User: The target is a bacterial DinB-like domain-containing protein.

Target sequence: MSVEVTMVQTVIANWKLVVGRADKLFAGLSDTELEQEVAPGRNRLIYLLGHLTGAHDRMLALLRLGERLHPELDEPFGKLPDRAAAEIPSGETLKAAWLQVNATLLAGVEKLTPAEWIERHADVSEEDFVKEPGRNRLAVFLSRTSHLSFHVGQIILTRKK

Starting minibinder: MTKEERKEMIEEYMQTNRDFLRKALELAKESNGSIKVKGKKVDFFKVLQSTFNFHFGDDGIDLEDFL

Folding the sequences together gives this model.
């Protein structure tokens, strides 16, 4: 088995592990607990849930896997800071979107061949990719797995308080 | 983030990711540190190091030292 095939399998397995930890944490949070802030004056846990869901939804397009499922999350959880949007979806709605987006993402990346994993992501042109081959699907996926791991740590530490 | 909070964040990260990071490093060494894209080498372990530094806020931590 080639290094490329093994790396792809390893990367997907790790992402599934980190997502599984996040799934468990979010499933265990009541609506009241979702209102808790990571630190005084900082983001609420519901904002992190919306933020992570939106980031993973944007990854569908960034990895060129298909259409966005929840573009409506970009404004309240990407462009605006926490508490700035007039209304946000319920915790229940966001939890369902989180599960849906990640299932769709997994199905999409499992179809990619190793060669497709090293193709450009959507935000880099073919011309620029010749000069910047590190701007590929694999790099995006590794970065977003680390991003998720960071926020999982934030949630765990917030819960210890 | 306090020094103690950063330490705890890194411990949580390592509980989940250490086995993956060890495997990624082994694969990087087997490929002479890279995979080829458009005839150029791309160092996928450096991607992991970069994203770790960005999120955990300390360029002085070398992931290899934890593995």
């Amino acid at each position: 088995m080639s290094v490329e095939v093994t790396m792809v399998q390893t990367v997907i397995a790790n992402w599934k592990l980190v997502v599984g930890r996040a799934d468990k944490l979010f499933a265990g949070l009541s609506d009241t607990e979702l209102e808790q802030e990571v630190a005084p004056g900082r983001n609420r846990l519901i904002y992190l849930l919306g933020h992570l869901t939106g980031a993973h939804d944007r990854m569908l397009a960034l990895l060129r896997l298909g259409e966005r499922l929840h573009p409506e999350l970009d404004e309240p959880f990407g462009k605006l800071p926490d508490r700035a949007a007039a209304e946000i979806p319920s915790g229940e709605t966001l939890k369902a979107a989180w599960l849906q987006v990640n299932a769709t993402l997994l199905a999409g990346v499992e179809k990619l061949t190793p060669a497709e994993w090293i193709e450009r992501h959507a935000d880099v042109s073919e011309e620029d990719f010749v000069k910047e081959p590190g701007r590929n699907r694999l790099a995006v996926f590794l970065s977003r797995t680390s991003h998720l791991s960071f926020h999982v740590g934030q949630i765990i530490l917030t819960r210890k308080k | 983030m306090t020094k103690e909070e950063r330490k705890e964040m890194i411990e949580e990260y390592m509980q989940t990711n250490r086995d993956f990071l060890r495997k990624a490093l082994e694969l990087a060494k087997e490929s002479n540190g890279s995979i080829k894209v458009k005839g150029k080498k791309v160092d996928f372990f450096k991607v992991l190091q970069s994203t770790f530094n960005f999120h955990f806020g300390d360029d002085g931590i070398d992931l290899e030292d934890f593995l």

Expert: Every structure and binding outcome here is a computed prediction rather than a measurement.

User: The first step edits the binder from F to Y at position 44 and H to Y at position 55. What happens?

Expert: Computed binding goes up, and this design becomes the reference. Both positions lie in the binder's second helix. F44 touched target M7, whereas Y44 lies against target L138, A139 and L142 and hydrogen-bonds to N136. Y55 keeps the histidine's contacts with target H147 and F150 and adds S146. Tyrosine's ring and hydroxyl plausibly suit these partly polar patches, though neither edit can be credited alone.

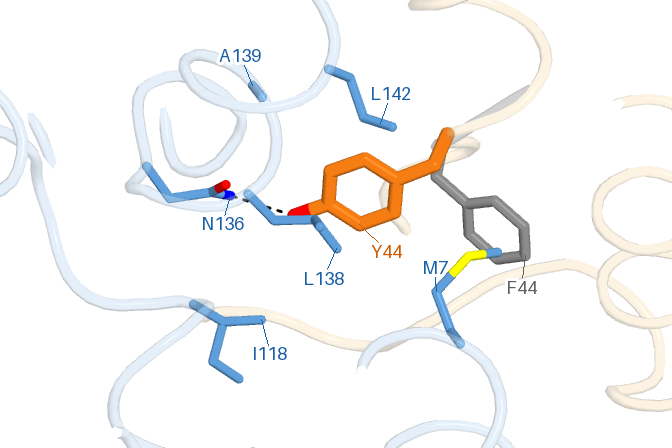
F to Y at position 44 near target N136, L138 and L142, with the old side chain gray, the new one orange and target residues blue. These views use one predicted model apiece and draw its polar contacts as dashes; the discussion ignores those that don't recur across predictions.

User: What about V to Q at position 42 and T to N at position 51?

Expert: The design ranks about the same, so the reference stays. In the binder's second strand, Q42 trades valine's packing on target P133 for hydrogen bonds to N136 and the G134 backbone. N51 touches target S146 as well as S143. However, binder Y44 loses its own bond to N136, so gains and losses may cancel.

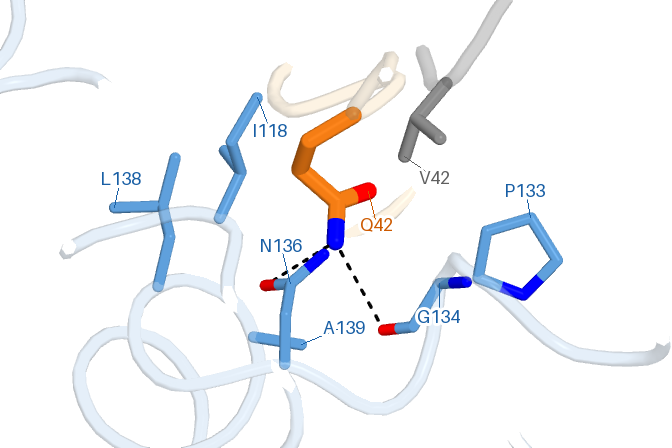
V to Q at position 42, beside target P133, G134 and N136.

User: Next come E to D at position 8, F to Y at 20, T to V at 51 and F to W at 56.

Expert: The modelled interaction gets much weaker, with no reliable placement of the binder. In the reference, F20 of the first helix sits against target T10, V11, N14 and L142, where an added hydroxyl might not fit. The other edits alter contacts with target L157, S143 and F150, so the cause is unresolved.

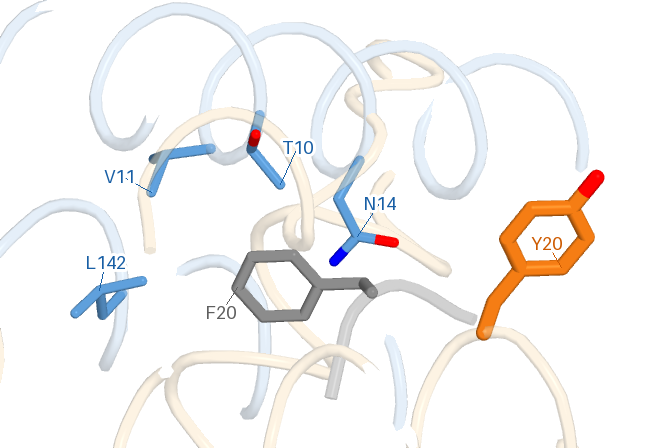
F to Y at position 20, overlaid on the reference pose near target T10, V11, N14 and L142.

User: And M to F at position 9, K to M at 40, Y to V at 44 and Y to H at 55?

Expert: This variant is far less likely to bind, by the model, and its pose is uncertain. Both new tyrosines are gone, and a rigid ring replaces the flexible M9 that lay against target G153 and Q154. Any of these could matter, as could altering K40 beside target P133.

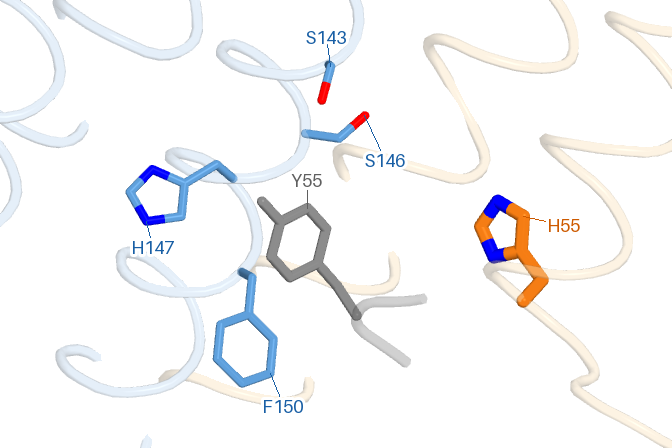
Y to H at position 55, overlaid on the reference pose near target S146, H147 and F150.

User: Suppose the edits are just Y to L at position 44 and Y to H at 55.

Expert: That ranks far lower, without a trustworthy complex. Leucine is hydrophobic but cannot hydrogen-bond to target N136, and histidine offers target F150 a smaller ring. At least one of the tyrosines appears important.

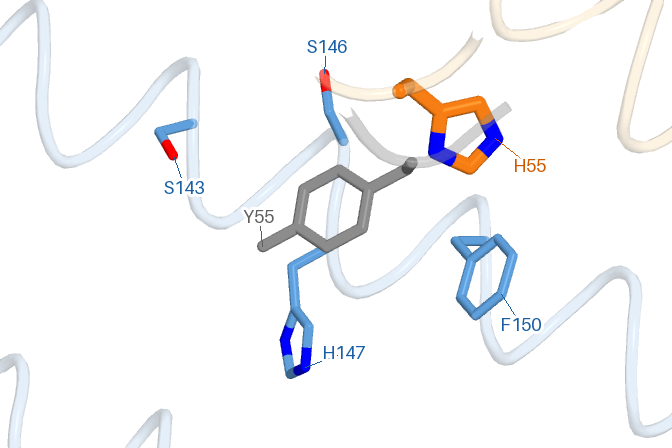
Y to H at position 55, superimposed on the reference pose beside target H147 and F150.

User: How about E to Y at position 8, M to L at 9, F to V at 20 and V to A at 47?

Expert: Computed binding drops sharply, and no dependable pose emerges. V47 only grazed target L142, while E8 and M9 both met target L157. Shrinking F20 could leave a gap over target V11 and L142, but the edits cannot be separated.

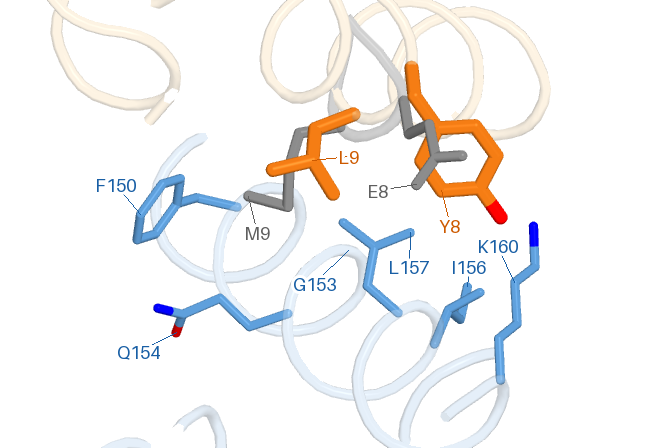
M to L at position 9 and E to Y at 8, overlaid on the reference pose near target G153, Q154 and L157.

User: What do K to A at position 40 and Y to A at 44 do?

Expert: They are expected to hurt badly, and the model cannot place the binder confidently. K40 rested on target P133, and Y44 spanned target N136 to L142. Alanine's lone methyl group probably leaves much of that surface uncovered.

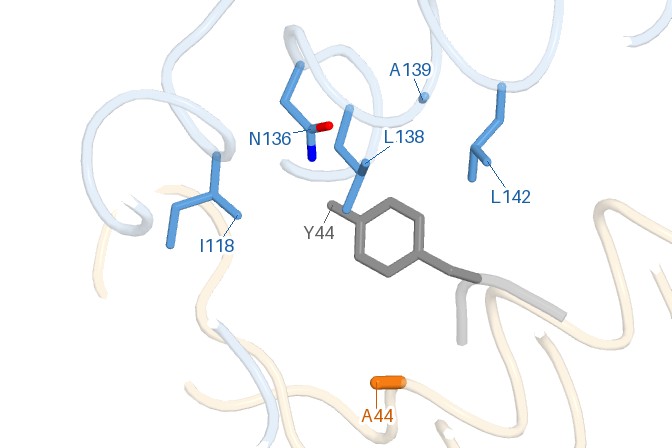
Y to A at position 44, overlaid on the reference pose near target N136, L138 and L142.

User: Now take E to D at position 12 with Y to H at 55.

Expert: The design ranks much lower and has no credible pose. E12, in the first helix, formed a salt bridge with target R21 and touched I156. Aspartate keeps the charge with less reach. Alternatively, Y55 may be needed here, although the starting design accommodated histidine.

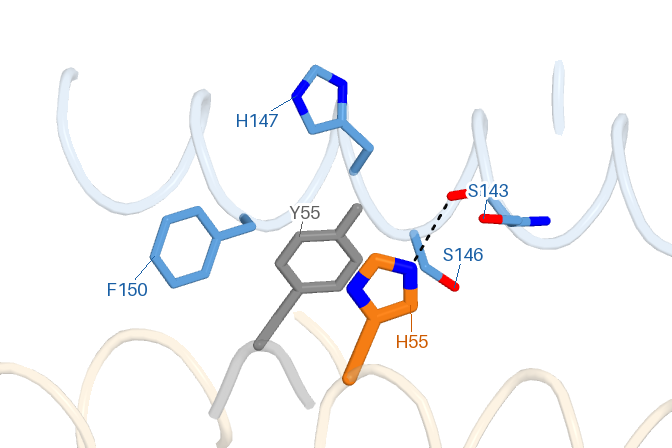
Y to H at position 55, with target S143, S146, H147 and F150.

User: What follows from E to K at position 12 and K to A at 23?

Expert: The modelled interaction weakens greatly, leaving the pose unsettled. K12 would put a positive charge near target R21, plausibly turning attraction into repulsion. A23 also gives up the long side chain that lay on target T10, so charge may not be the whole explanation.

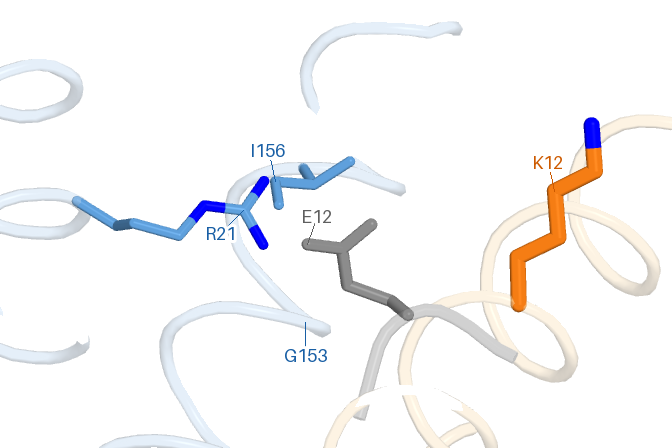
E to K at position 12, overlaid on the reference pose near target R21 and I156.

User: Consider M to L at position 9, A to V at 24, S to N at 34 and K to M at 36.

Expert: This design is more likely to bind, by the model, and becomes the reference, with both tyrosines retained. L9 still meets target G153, Q154 and L157, though no longer F150. V24, in the first helix, packs against target M7, which alanine only brushed. N34 makes no lasting contact, and M36, like the lysine before it, only skims target I118.

Elsewhere, binder Y44 gains target M7, binder E5 switches its salt bridge from target K161 to R42, and binder T16 loses its hydrogen bond to target R21. Fuller hydrophobic packing around M7 may explain the gain, but no edit is isolated.

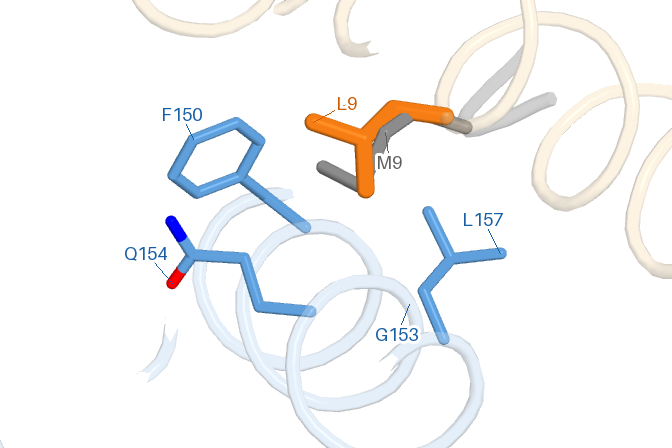
M to L at position 9, beside target F150, G153, Q154 and L157.

User: What about L to I at position 27 and T to I at 51?

Expert: Computed binding falls steeply, with no convincing pose. L27, in the first helix, covered target V3, T6 and M7, and isoleucine branches closer to the backbone, changing that fit. I51 also removes a hydroxyl beside target S143 and S146, where polar asparagine was tolerated.

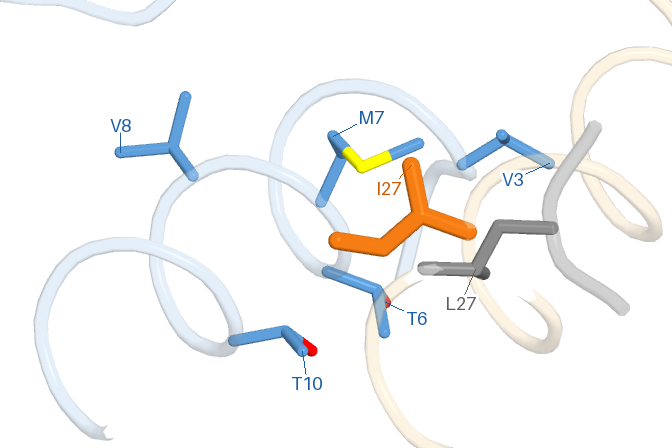
L to I at position 27, overlaid on the reference pose near target V3, T6 and M7.

User: And L to F at position 48 with Y to S at 55?

Expert: The pair is expected to hurt greatly, and the binder's placement becomes unreliable. In the second helix, F48 might crowd target L142, which leucine touched, while S55 has no ring to lay against target H147 and F150.

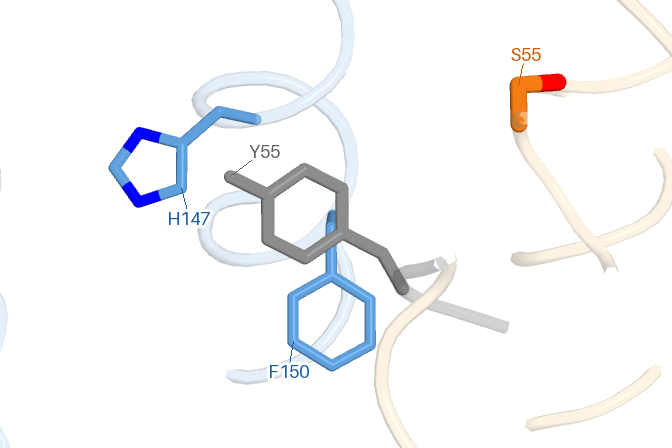
Y to S at position 55, overlaid on the reference pose near target H147 and F150.

User: How do E to D at position 12 and K to A at 41 fare?

Expert: Computed binding is essentially unchanged, and the reference stands. D12 keeps the salt bridge to target R21 but loses glutamate's contacts with K160 and I156, while binder T16 regains its bond to R21. Position 41 has no persistent target contact either way. This suggests that histidine at 55 was the problem when it accompanied D12 earlier.

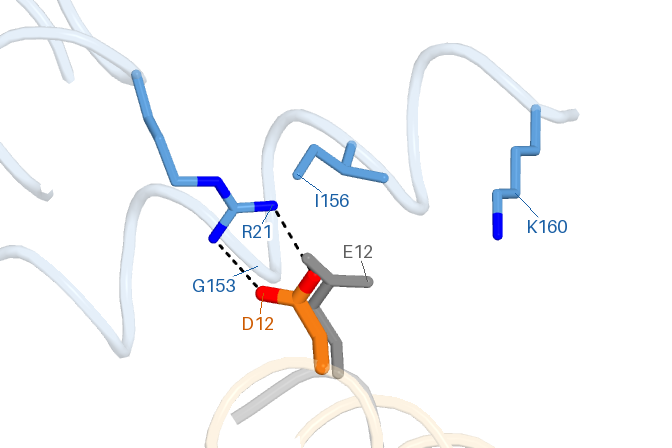
E to D at position 12, near target R21, I156 and K160.

User: Then what of E to D at position 12 with Y to S at 55?

Expert: It ranks far below the reference, with no secure pose. Since D12 was just tolerated, the likely cause is losing Y55's aromatic packing on target H147 and F150.

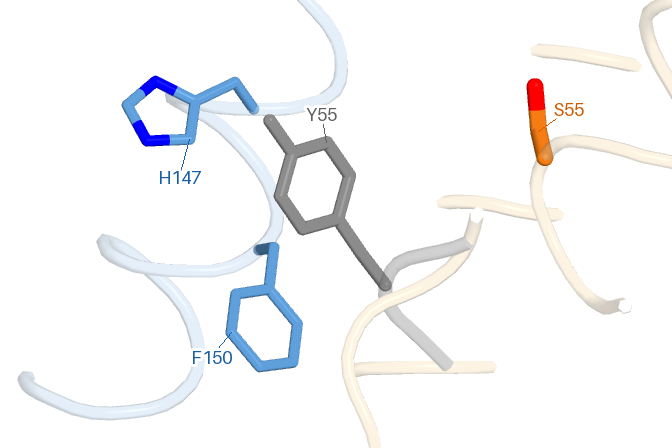
Y to S at position 55, superimposed on the reference pose beside target H147 and F150.

User: Next are Y to K at position 13, E to I at 30, V to L at 37 and F to Y at 56.

Expert: The binder becomes much less likely to bind, by the model, and cannot be positioned with confidence. V37, in the first strand, nestled among target I118, F129 and P133, where leucine may be too large. But Y13 lay on target S149, F56 on F150, and E30 grazed V3, so the cause stays open.

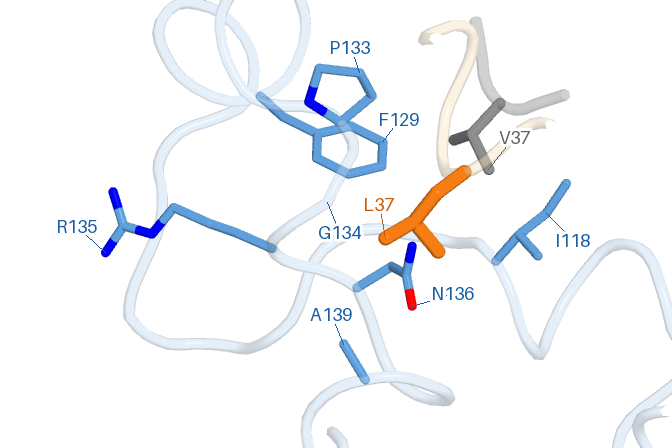
V to L at position 37, overlaid on the reference pose near target I118, F129 and P133.

User: What happens with L to I at position 27 and K to A at 41?

Expert: The modelled interaction gets far weaker. I27 loses leucine's packing on target T6 and M7 and scarcely reaches V3. Because A41 makes no stable contact and was tolerated before, leucine's shape at 27 seems to matter.

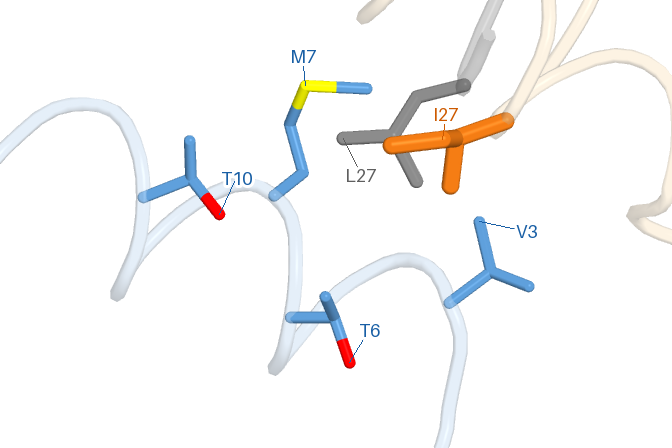
L to I at position 27, beside target V3, T6 and M7.

User: And E to L at position 11, E to D at 12, Y to V at 44 and L to F at 48?

Expert: Computed binding goes down a long way. V44 retains target M7 but loses L138, A139, L142 and the bond to N136. F48 still touches target L142, D12 still pairs with target R21, and position 11 stays off the interface. The loss at 44 is the most visible explanation, though it is not isolated.

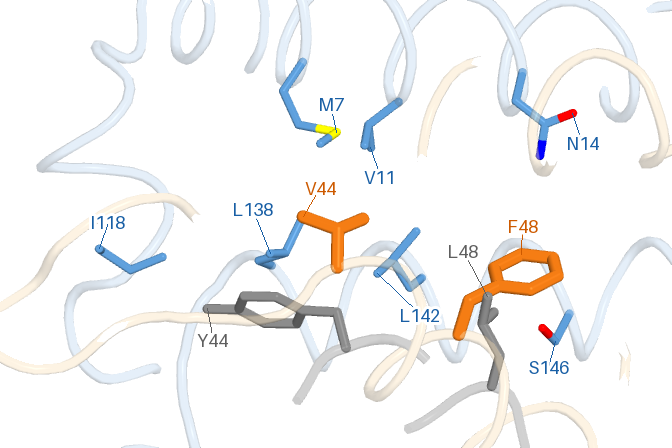
Y to V at position 44 and L to F at 48, near target M7, L138 and L142.

User: What about K to M at position 40 and K to A at 41?

Expert: These edits are expected to hurt severely, and the pose shifts. M40 leaves target P133 for a hydrophobic patch including M7, V8, I118 and L138. Binder V37 loses target I118 and F129, and binder E5 loses target R42. With A41 tolerated earlier, methionine may be drawing the binder into a poorer arrangement.

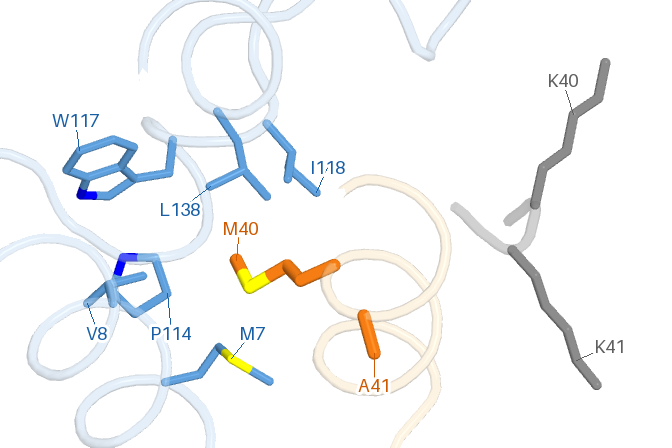
K to M at position 40 and K to A at 41, with the old binder overlaid on the new pose near target M7, I118 and L138.

User: Which design is best overall, and what does this target want?

Expert: The best comes from the tenth step. It ranks far above the start, with a confidently predicted interface.

Its sequence: MTKEERKELIEEYMQTNRDFLRKVLELAKESNGNIMVKGKKVDYFKVLQSTFNFYFGDDGIDLEDFL

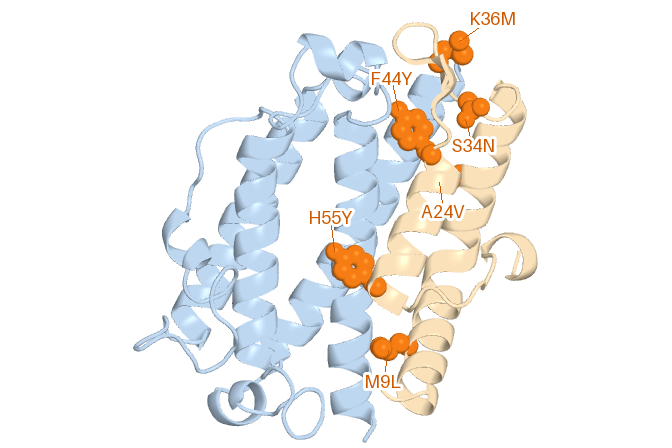
The whole final complex, with the target pale blue, the binder pale orange and side chains differing from the start as orange spheres.

The predictions favor tyrosine at binder position 44, spanning target M7, N136, L138 and L142, and at 55, against target H147 and F150. They favor leucine at 27 over target V3, T6 and M7, and an acidic residue at 12 facing target R21. Small polar side chains suit 51, beside the target's serines. On less direct evidence, they support hydrophobic packing from binder L9, F20, V24, V37, L48 and F56. Binder position 41 appears tolerant.

They argue against smaller side chains at 44 or 55, isoleucine at 27, methionine at 40 and probably a positive charge at 12, with the caution that each was tried alongside other edits.